A phenylalanine on a loop of the target, a transcriptional regulator, stands out from the glutamates around it at one end of the binding site. From there the site extends across strands to a helical face of mixed polar and hydrophobic character. The binder is a nanobody (VHH).

Target sequence, possibly a single domain of the protein: MTEKSYAEMTEQELREEIARLKEKARKAEQLGIVNEYAVYERKATMAAAYLIDPGTIVKGELYRIDGAPGEFFKVEYLKGRFAWGYRLGGERFEEALPISILLPMKAGK

Starting nanobody: QLQLVESGGGLVQAGGSMRLSCAASRRVALLVVGWHRQAPGKQRELVAKIRNFGTNYADSVKGRFTISRDNTKNTVYLQMNSLKVEDTAVYYCAAQPEFGGYRYWGQGTQVTVSS

A model of the two together, with the target as the first chain:
């Protein structure tokens, strides 16, 4: 297959790769092969982070987390395609989330 | 489909120890596995998690609790030492892909710490 890294792919190539990975994840999940599901989901999420300009993620802002309704993530800093920070609502756990799963909070207008 | 079954809970005196087990019905070595707890009237909270290359703990349990994994048995453990009454809760095991996707939950095991 291709040896291209995600950073070297065009937007069209990334979208095609994400679609392939998501289909493999869905099939693995249907078959109960949860380790393969985990691999394909991780890869698809990482590929999607390359479709997002990291400059749109604001240090100190709160974001919703795709796939985790009701949870919010406070961004402390960015490194590459990851936002480092912590989730609200409990004890503080610093972690890195790919920027592709950070959804904006709508300001109150 | 993945099923998670917790065991090892019960009644223990403060200062005591207890080990919880989370048995998985499938191989889970590439999933993030976490222990959560929910005390009466409180929100469920993450206590500890284990991933391929590391562990993380809530500050309230750091130094007292240890999460570990035995991939040959598809089992994740929570060793709880120096237990306090405040540790009383239902403890849940959860597994999910590292950054997203579906989170699988167990049914919970009660831990009661008496003074």
């Amino acid at each position: 297959m291709t040896e291209k890294s995600y950073a070297e792919m065009t937007e069209q190539e990334l979208r095609e790769e994400i679609a392939r990975l998501k289909e493999k994840a869905r099939k693995a999940e249907q078959l109960g092969i949860v380790n393969e599901y985990a691999v394909y989901e991780r890869k698809a999420t990482m590929a999607a982070a390359y479709l997002i300009d990291p400059g749109t993620i604001v240090k100190g802002e709160l974001y919703r987390i795709d796939g985790a309704p009701g949870e919010f993530f406070k961004v402390e800093y960015l490194k590459g395609r990851f936002a480092w920070g912590y989730r609200l609502g409990g004890e503080r756990f610093e972690e890195a989330l790919p920027i592709s799963i950070l959804l904006p909070m709508k300001a109150g207008k | 489909q993945l099923q998670l079954v917790e065991s090892g809970g019960g009644l223990v005196q403060a200062g005591g120890s207890m080990r919880l087990s989370c048995a998985a019905s499938r191989r889970v070595a590439l999933l993030v596995v976490g222990w959560h707890r929910q005390a009466p009237g409180k929100q469920r909270e993450l206590v500890a998690k284990i991933r391929n290359f590391g562990t993380n703990y809530a500050d309230s349990v750091k130094g007292r609790f240890t999460i570990s994994r035995d991939n040959t048995k598809n089992t994740v453990y929570l060793q709880m030492n120096s237990l306090k009454v405040e540790d009383t809760a239902v403890y849940y095991c959860a597994a999910q892909p590292e950054f997203g996707g579906y989170r699988y939950w167990g049914q919970g095991t009660q831990v009661t710490v008496s003074s």

All structures and outcomes here are computed predictions, and real binding may differ. Residues are numbered sequentially along each chain, not by an antibody scheme.

In the starting design, the CDR1 backbone hydrogen-bonds to target N35, while CDR3 sets P97 and F99 against the helical face. Binder L46, N56 and A58 surround the loop phenylalanine, target F93, and binder K49 forms a salt bridge with target E95. Each variant is made from, and compared with, the best design so far, called the working design.

## Variant 1: position 104

With Y to R at position 104, predicted affinity is lower. This CDR3 tyrosine only grazes target E29, V34 and Y37. Arginine could in principle pair with the glutamate, but the variant has no reliable modelled placement, so the cause is unclear.

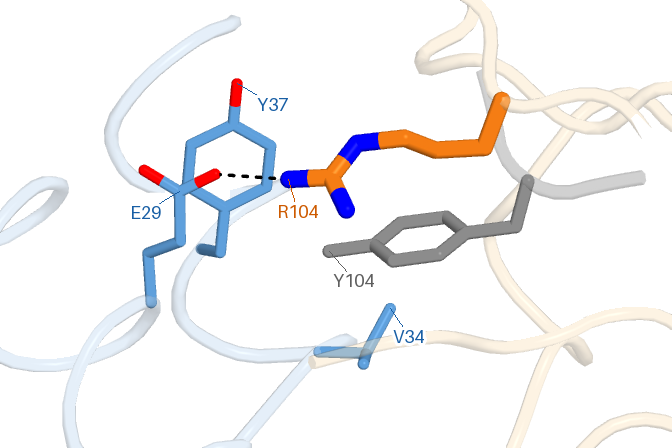
Y to R at position 104 near target E29, V34 and Y37, with the old side chain gray, the new one orange and target residues blue. In every panel, a dashed line is a polar contact in that particular model; the discussion ignores those that don't recur across predictions.

## Variant 2: positions 27 and 30

Combining R to N at position 27 with L to G at position 30 is computed to be unfavorable. Binder R27 brushes target V34 and N35, while L30 rests on N35 and hydrogen-bonds to it through the backbone. The new complex is uncertain, but glycine may leave CDR1 too flexible to hold that bond.

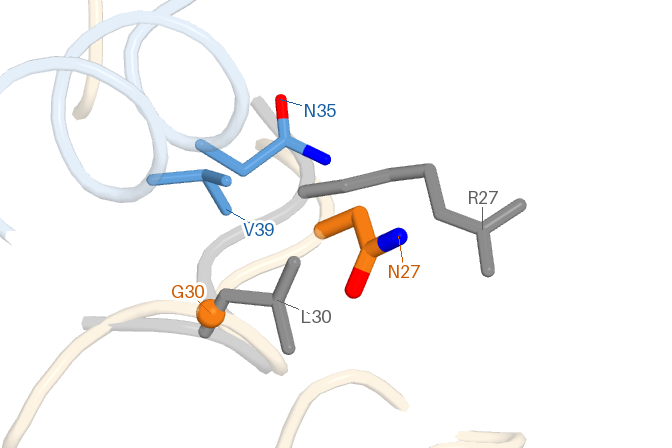
R to N at position 27 and L to G at position 30, with target N35 and V39.

## Variant 3: position 57

Y to I at position 57 lowers predicted affinity. The tyrosine makes only glancing contact with target F93, and the variant cannot be placed with confidence. Its ring may instead support CDR2, where both neighboring residues meet that phenylalanine.

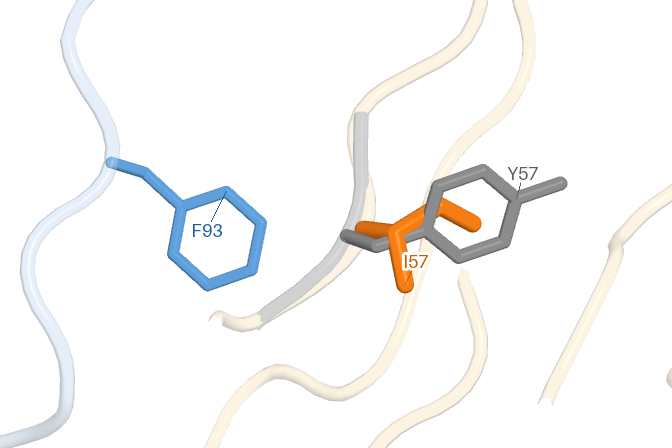
Y to I at position 57, overlaid on the working design's pose beside target F93.

## Variant 4: positions 28 and 56

Predicted affinity is lower with V to I at position 28 and N to Y at position 56. Binder V28 is peripheral, whereas N56 lies against target F93. Tyrosine may be too bulky there, although the uncertain structure and paired mutations prevent a firm assignment.

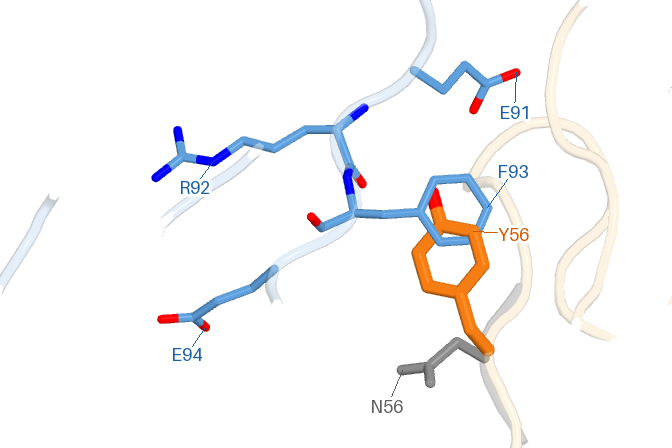
N to Y at position 56, overlaid on the working design's pose with target E91, R92, F93 and E94.

## Variant 5: positions 30 and 102

The pairing of L to G at position 30 and Y to T at position 102 is computed to be unfavorable. Both original residues make backbone hydrogen bonds, L30 to target N35 and Y102 to target Y37. Such bonds depend on loop shape, which either mutation could disturb, but no dependable geometry emerges.

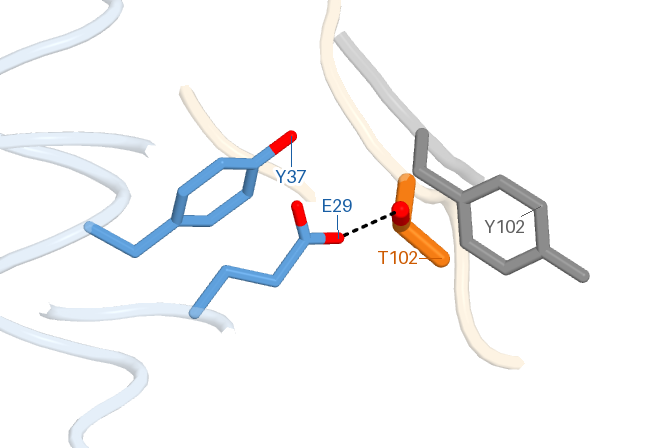
Y to T at position 102, with target E29 and Y37.

## Variant 6: positions 28 and 30

With V to I at position 28 and L to A at position 30, predicted affinity is higher. Binder A30 keeps the backbone hydrogen bond to target N35, R27 takes over leucine's packing against that residue, and I28 stays peripheral. Binder P97 loses contact with target E41, and Y102 loses its bond to target Y37.

A smaller side chain at position 30 may let CDR1 settle more comfortably, though neither mutation is isolated. Both enter the working design.

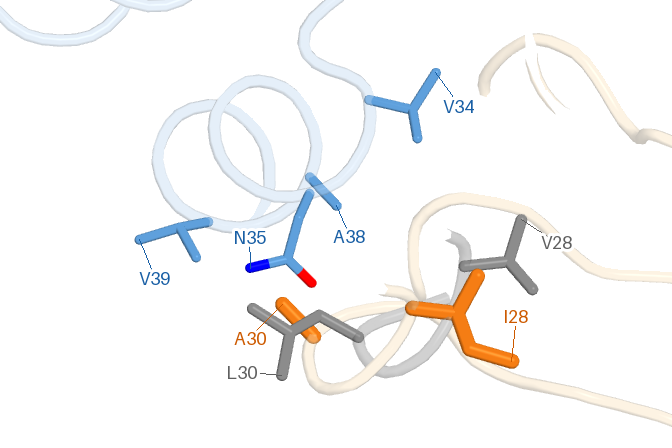
V to I at position 28 and L to A at position 30, with target V34, N35, A38 and V39.

## Variant 7: position 30

A to G at position 30 gives much lower predicted affinity. Glycine has the backbone atoms that alanine uses to bond with target N35, yet the binder's position becomes uncertain. Removing the methyl group probably gives the loop too much conformational freedom.

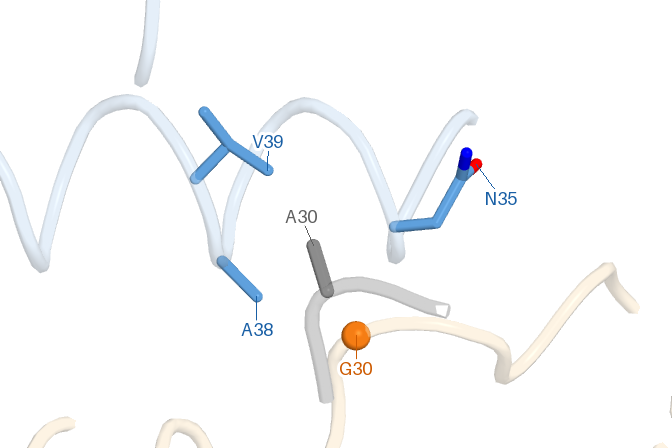
A to G at position 30, with target N35, A38 and V39.

## Variant 8: positions 27 and 30

Together, R to N at position 27 and A to G at position 30 are computed to be unfavorable. Both replaced residues engage target N35, and their successors' contacts are unresolved. The result fits a penalty for glycine, but the contacts do not explain why it is milder than with glycine alone.

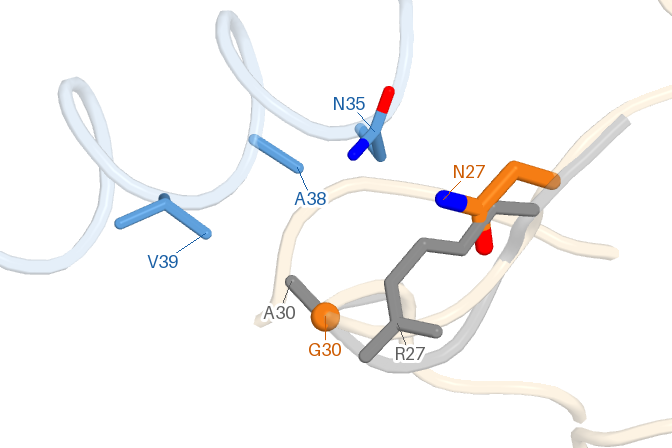
R to N at position 27 and A to G at position 30, with target N35, A38 and V39.

## Variant 9: positions 28 and 31

Predicted affinity is far lower after I to T at position 28 and L to I at position 31. Binder I28 skims target N35, while L31 makes hydrophobic contact with target V34. Isoleucine's different shape may fit that spot poorly, but without a trustworthy structure the threonine cannot be excluded.

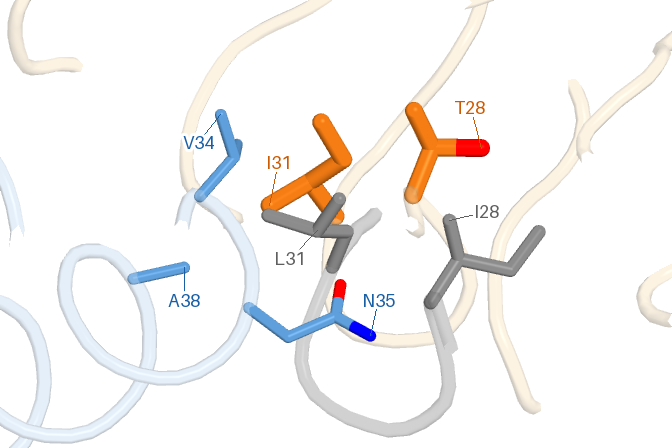
I to T at position 28 and L to I at position 31, with target V34, N35 and A38.

## Variant 10: positions 56 and 98

N to F at position 56 with E to L at position 98 is computed to be strongly unfavorable. In the working design, N56 touches target F93 and hydrogen-bonds to the backbone of target E94, while binder E98 just reaches target R42. The new arrangement is unresolved, but a phenylalanine side chain cannot supply that bond, which may contribute.

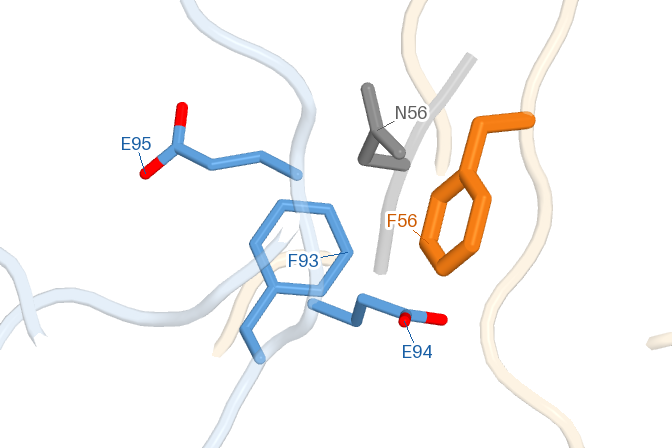
N to F at position 56, with target F93, E94 and E95.

## Variant 11: positions 56 and 99

N to E at position 56 and F to M at position 99 sharply lower predicted affinity. Binder F99 nestles among target R42, T45, M46 and P98, a patch that flexible methionine may fill less well. Glutamate at position 56 also brings negative charge toward the acidic loop that asparagine bonds to. Either could matter, and no convincing complex distinguishes them.

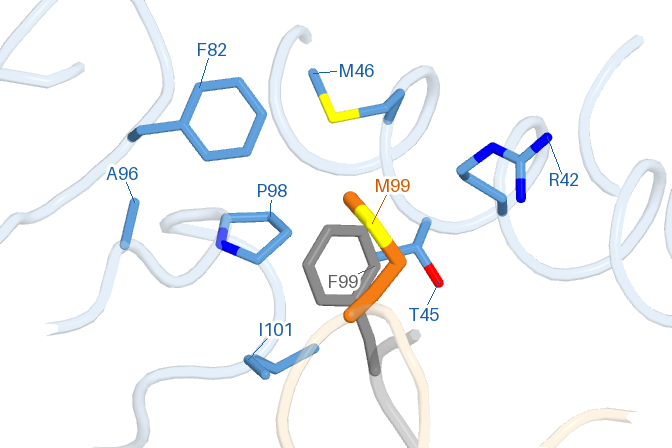
F to M at position 99, with target R42, T45, M46, F82 and P98 among the residues drawn.

## Variant 12: position 58

A to S at position 58 leaves predicted affinity about the same. Serine retains alanine's contacts with target E91 and F93 and adds a hydrogen bond to E91. That bond may merely replace one with water. The working design keeps alanine.

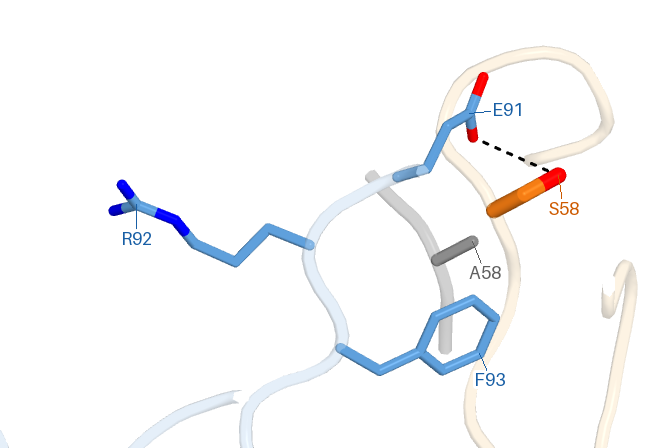
A to S at position 58, with target E91, R92 and F93.

## Variant 13: position 28

I to S at position 28 is computed to be roughly neutral. Both side chains sit at the fringe of the interface, which may explain the tolerance. Packing against target N35 shifts from binder R27 to A30, and binder P97 and E98 gain contacts with target E41 and R42, respectively. Isoleucine is retained.

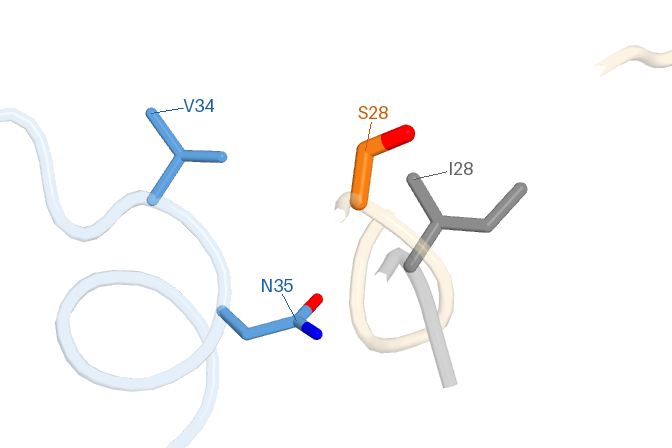
I to S at position 28, with target V34 and N35.

## Variant 14: positions 30 and 52

With A to L at position 30 and N to F at position 52, predicted affinity is much lower. Binder A30 bonds to target N35, and N52 lightly touches target R42. Leucine makes the same backbone bond in the starting design, so crowding by phenylalanine is plausible, but the modelled complex is too uncertain to confirm it.

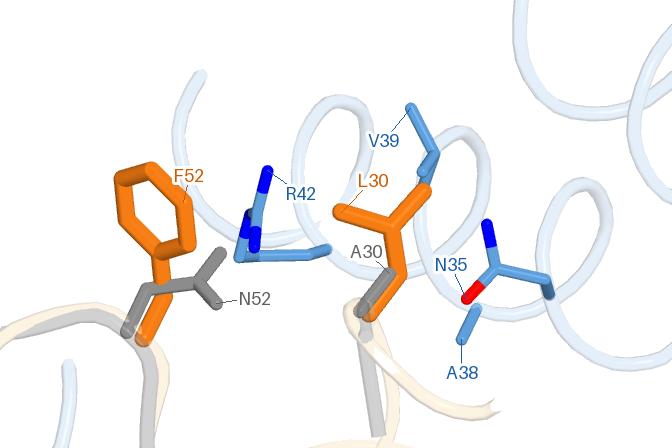
A to L at position 30 and N to F at position 52, overlaid on the working design's pose with target N35, A38, V39 and R42.

## Variant 15: position 53

F to G at position 53 gives much higher predicted affinity. Neither residue makes a persistent target contact from this CDR2 position. The gains appear in CDR3, where Q96 and P97 form backbone hydrogen bonds to target R42 and E98 hydrogen-bonds to target Y37.

The effect therefore seems indirect: removing the ring, or allowing a different backbone turn, may let the loops seat better on the helical face. The mutation is carried forward.

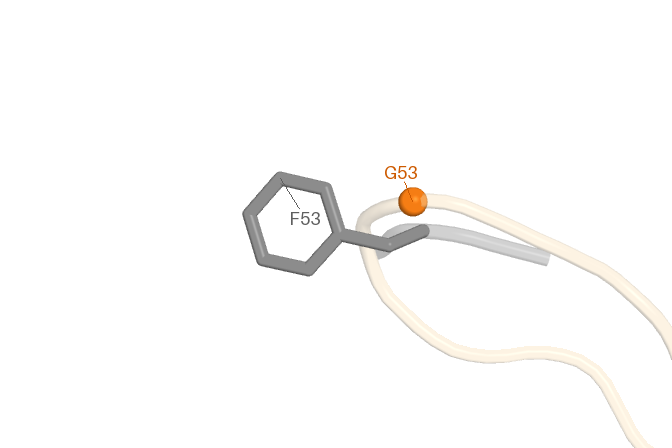
F to G at position 53, with no target residue close enough to be drawn.

## Variant 16: positions 101 and 103

G to L at position 101 plus R to S at position 103 is computed to be highly unfavorable. Binder G101 skirts target G67, A68 and R87, and R103 in the working design forms a salt bridge with target E29. Neither replacement holds a stable contact, and the CDR3 bonds gained in variant 15 disappear. Lost charge pairing, added bulk or both may displace the loop.

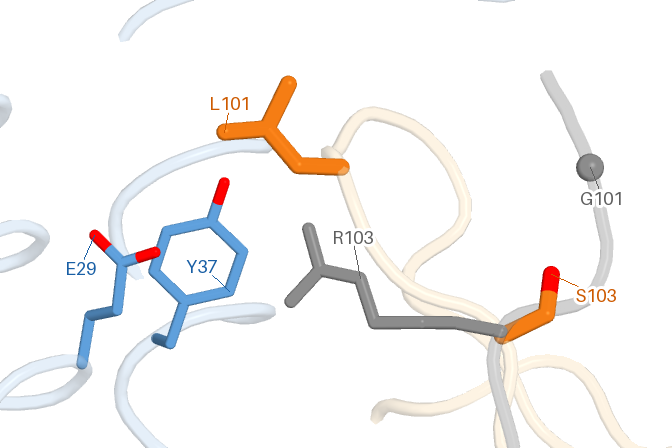
G to L at position 101 and R to S at position 103, with the old binder overlaid on the new pose near target E29 and Y37.

## Variant 17: positions 56 and 103

Predicted affinity is far lower with N to F at position 56 and R to H at position 103. Histidine, shorter and mostly neutral, is unlikely to preserve the salt bridge with target E29, and phenylalanine may crowd target F93 where asparagine fits. Both ideas remain tentative because the binding geometry is poorly defined.

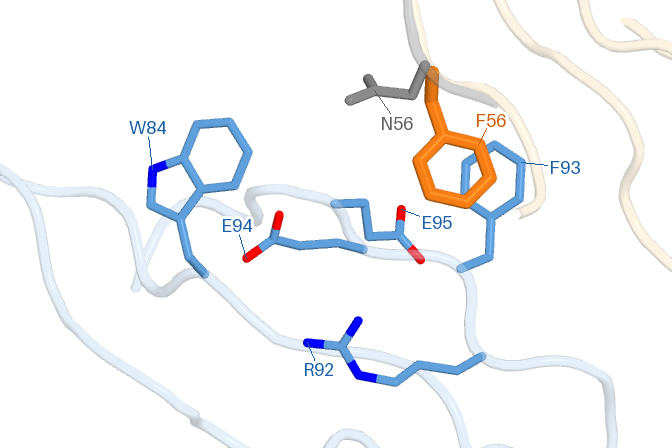
N to F at position 56, overlaid on the working design's pose with target W84, R92, F93, E94 and E95.

## Variant 18: position 98

E to Y at position 98 is computed to be unfavorable. Tyrosine still lies against target Y37 and E41, but loses glutamate's hydrogen bond to Y37 and its backbone bond to target R42. Binder Q96 and P97 also release R42, and L31 leaves target V34. A new backbone bond from binder F99 to target R87 apparently cannot compensate.

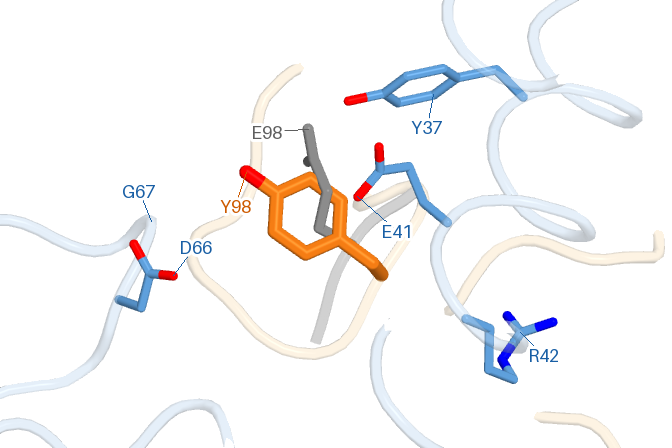
E to Y at position 98, with target Y37, E41, R42, D66 and G67.

## Variant 19: positions 27 and 31

R to P at position 27 with L to V at position 31 is computed to be favorable. Proline only brushes target V34 and N35, giving up arginine's closer contact with N35. Valine keeps leucine's contact with target V34 but not with A38. Binder F99 gains a backbone bond to target R87, while Y104 loses its packing against target V34.

Proline may stiffen CDR1, or valine may fit more easily, but their contributions are not separated. Both are kept.

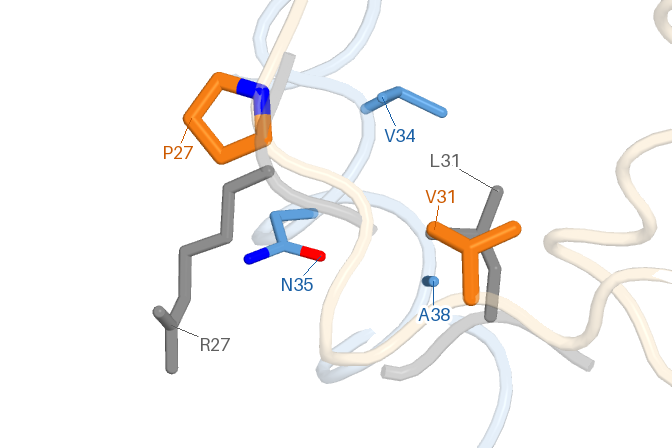
R to P at position 27 and L to V at position 31, with target V34, N35 and A38.

## The resulting design

Variant 19 is the best overall, with much higher predicted affinity than the starting design. It differs from the start by P27, I28, A30, V31 and G53.

Final nanobody: QLQLVESGGGLVQAGGSMRLSCAASRPIAAVVVGWHRQAPGKQRELVAKIRNGGTNYADSVKGRFTISRDNTKNTVYLQMNSLKVEDTAVYYCAAQPEFGGYRYWGQGTQVTVSS

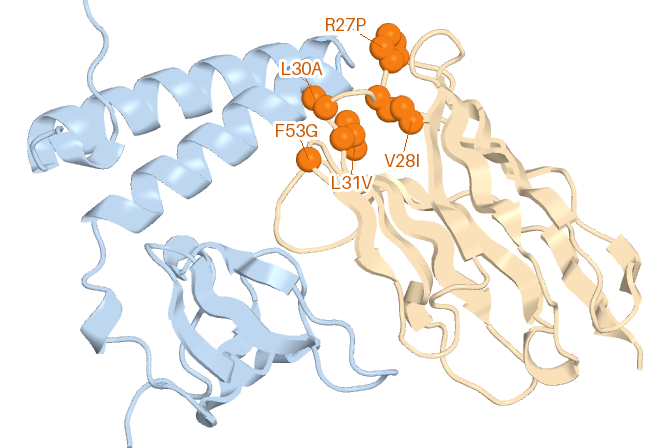
The final complex, with the target pale blue, the binder pale orange and side chains that differ from the start as orange spheres.

## What the target favors

The predictions favor a compact CDR1 that presents the backbone of positions 29 and 30 to target N35. Alanine suits position 30, and valine at 31, together with proline at 27, suits the surface around target V34. Position 28 accepts isoleucine or serine. In CDR2, glycine is strongly preferred to phenylalanine at 53, despite having no steady contact.

In CDR3, the favored arrangement bonds the backbone of positions 96 to 98 to target R42, and that of 99 and 100 to target R87. It places a hydrogen-bonding glutamate at 98 beside target Y37, an aromatic ring at 99 against target M46 and P98, and a positive arginine at 103 opposite target E29. Around target F93, it keeps hydrophobic binder L46, polar N56 and a small residue at 58, with binder K49 and S60 engaging target E95 and E91, respectively.

The predictions most directly disfavor glycine at binder position 30, isoleucine at 57, tyrosine at 98 and arginine at 104. They also caution against aromatic or acidic residues at 56 and against replacing F99 or R103, although that evidence comes only from paired mutations.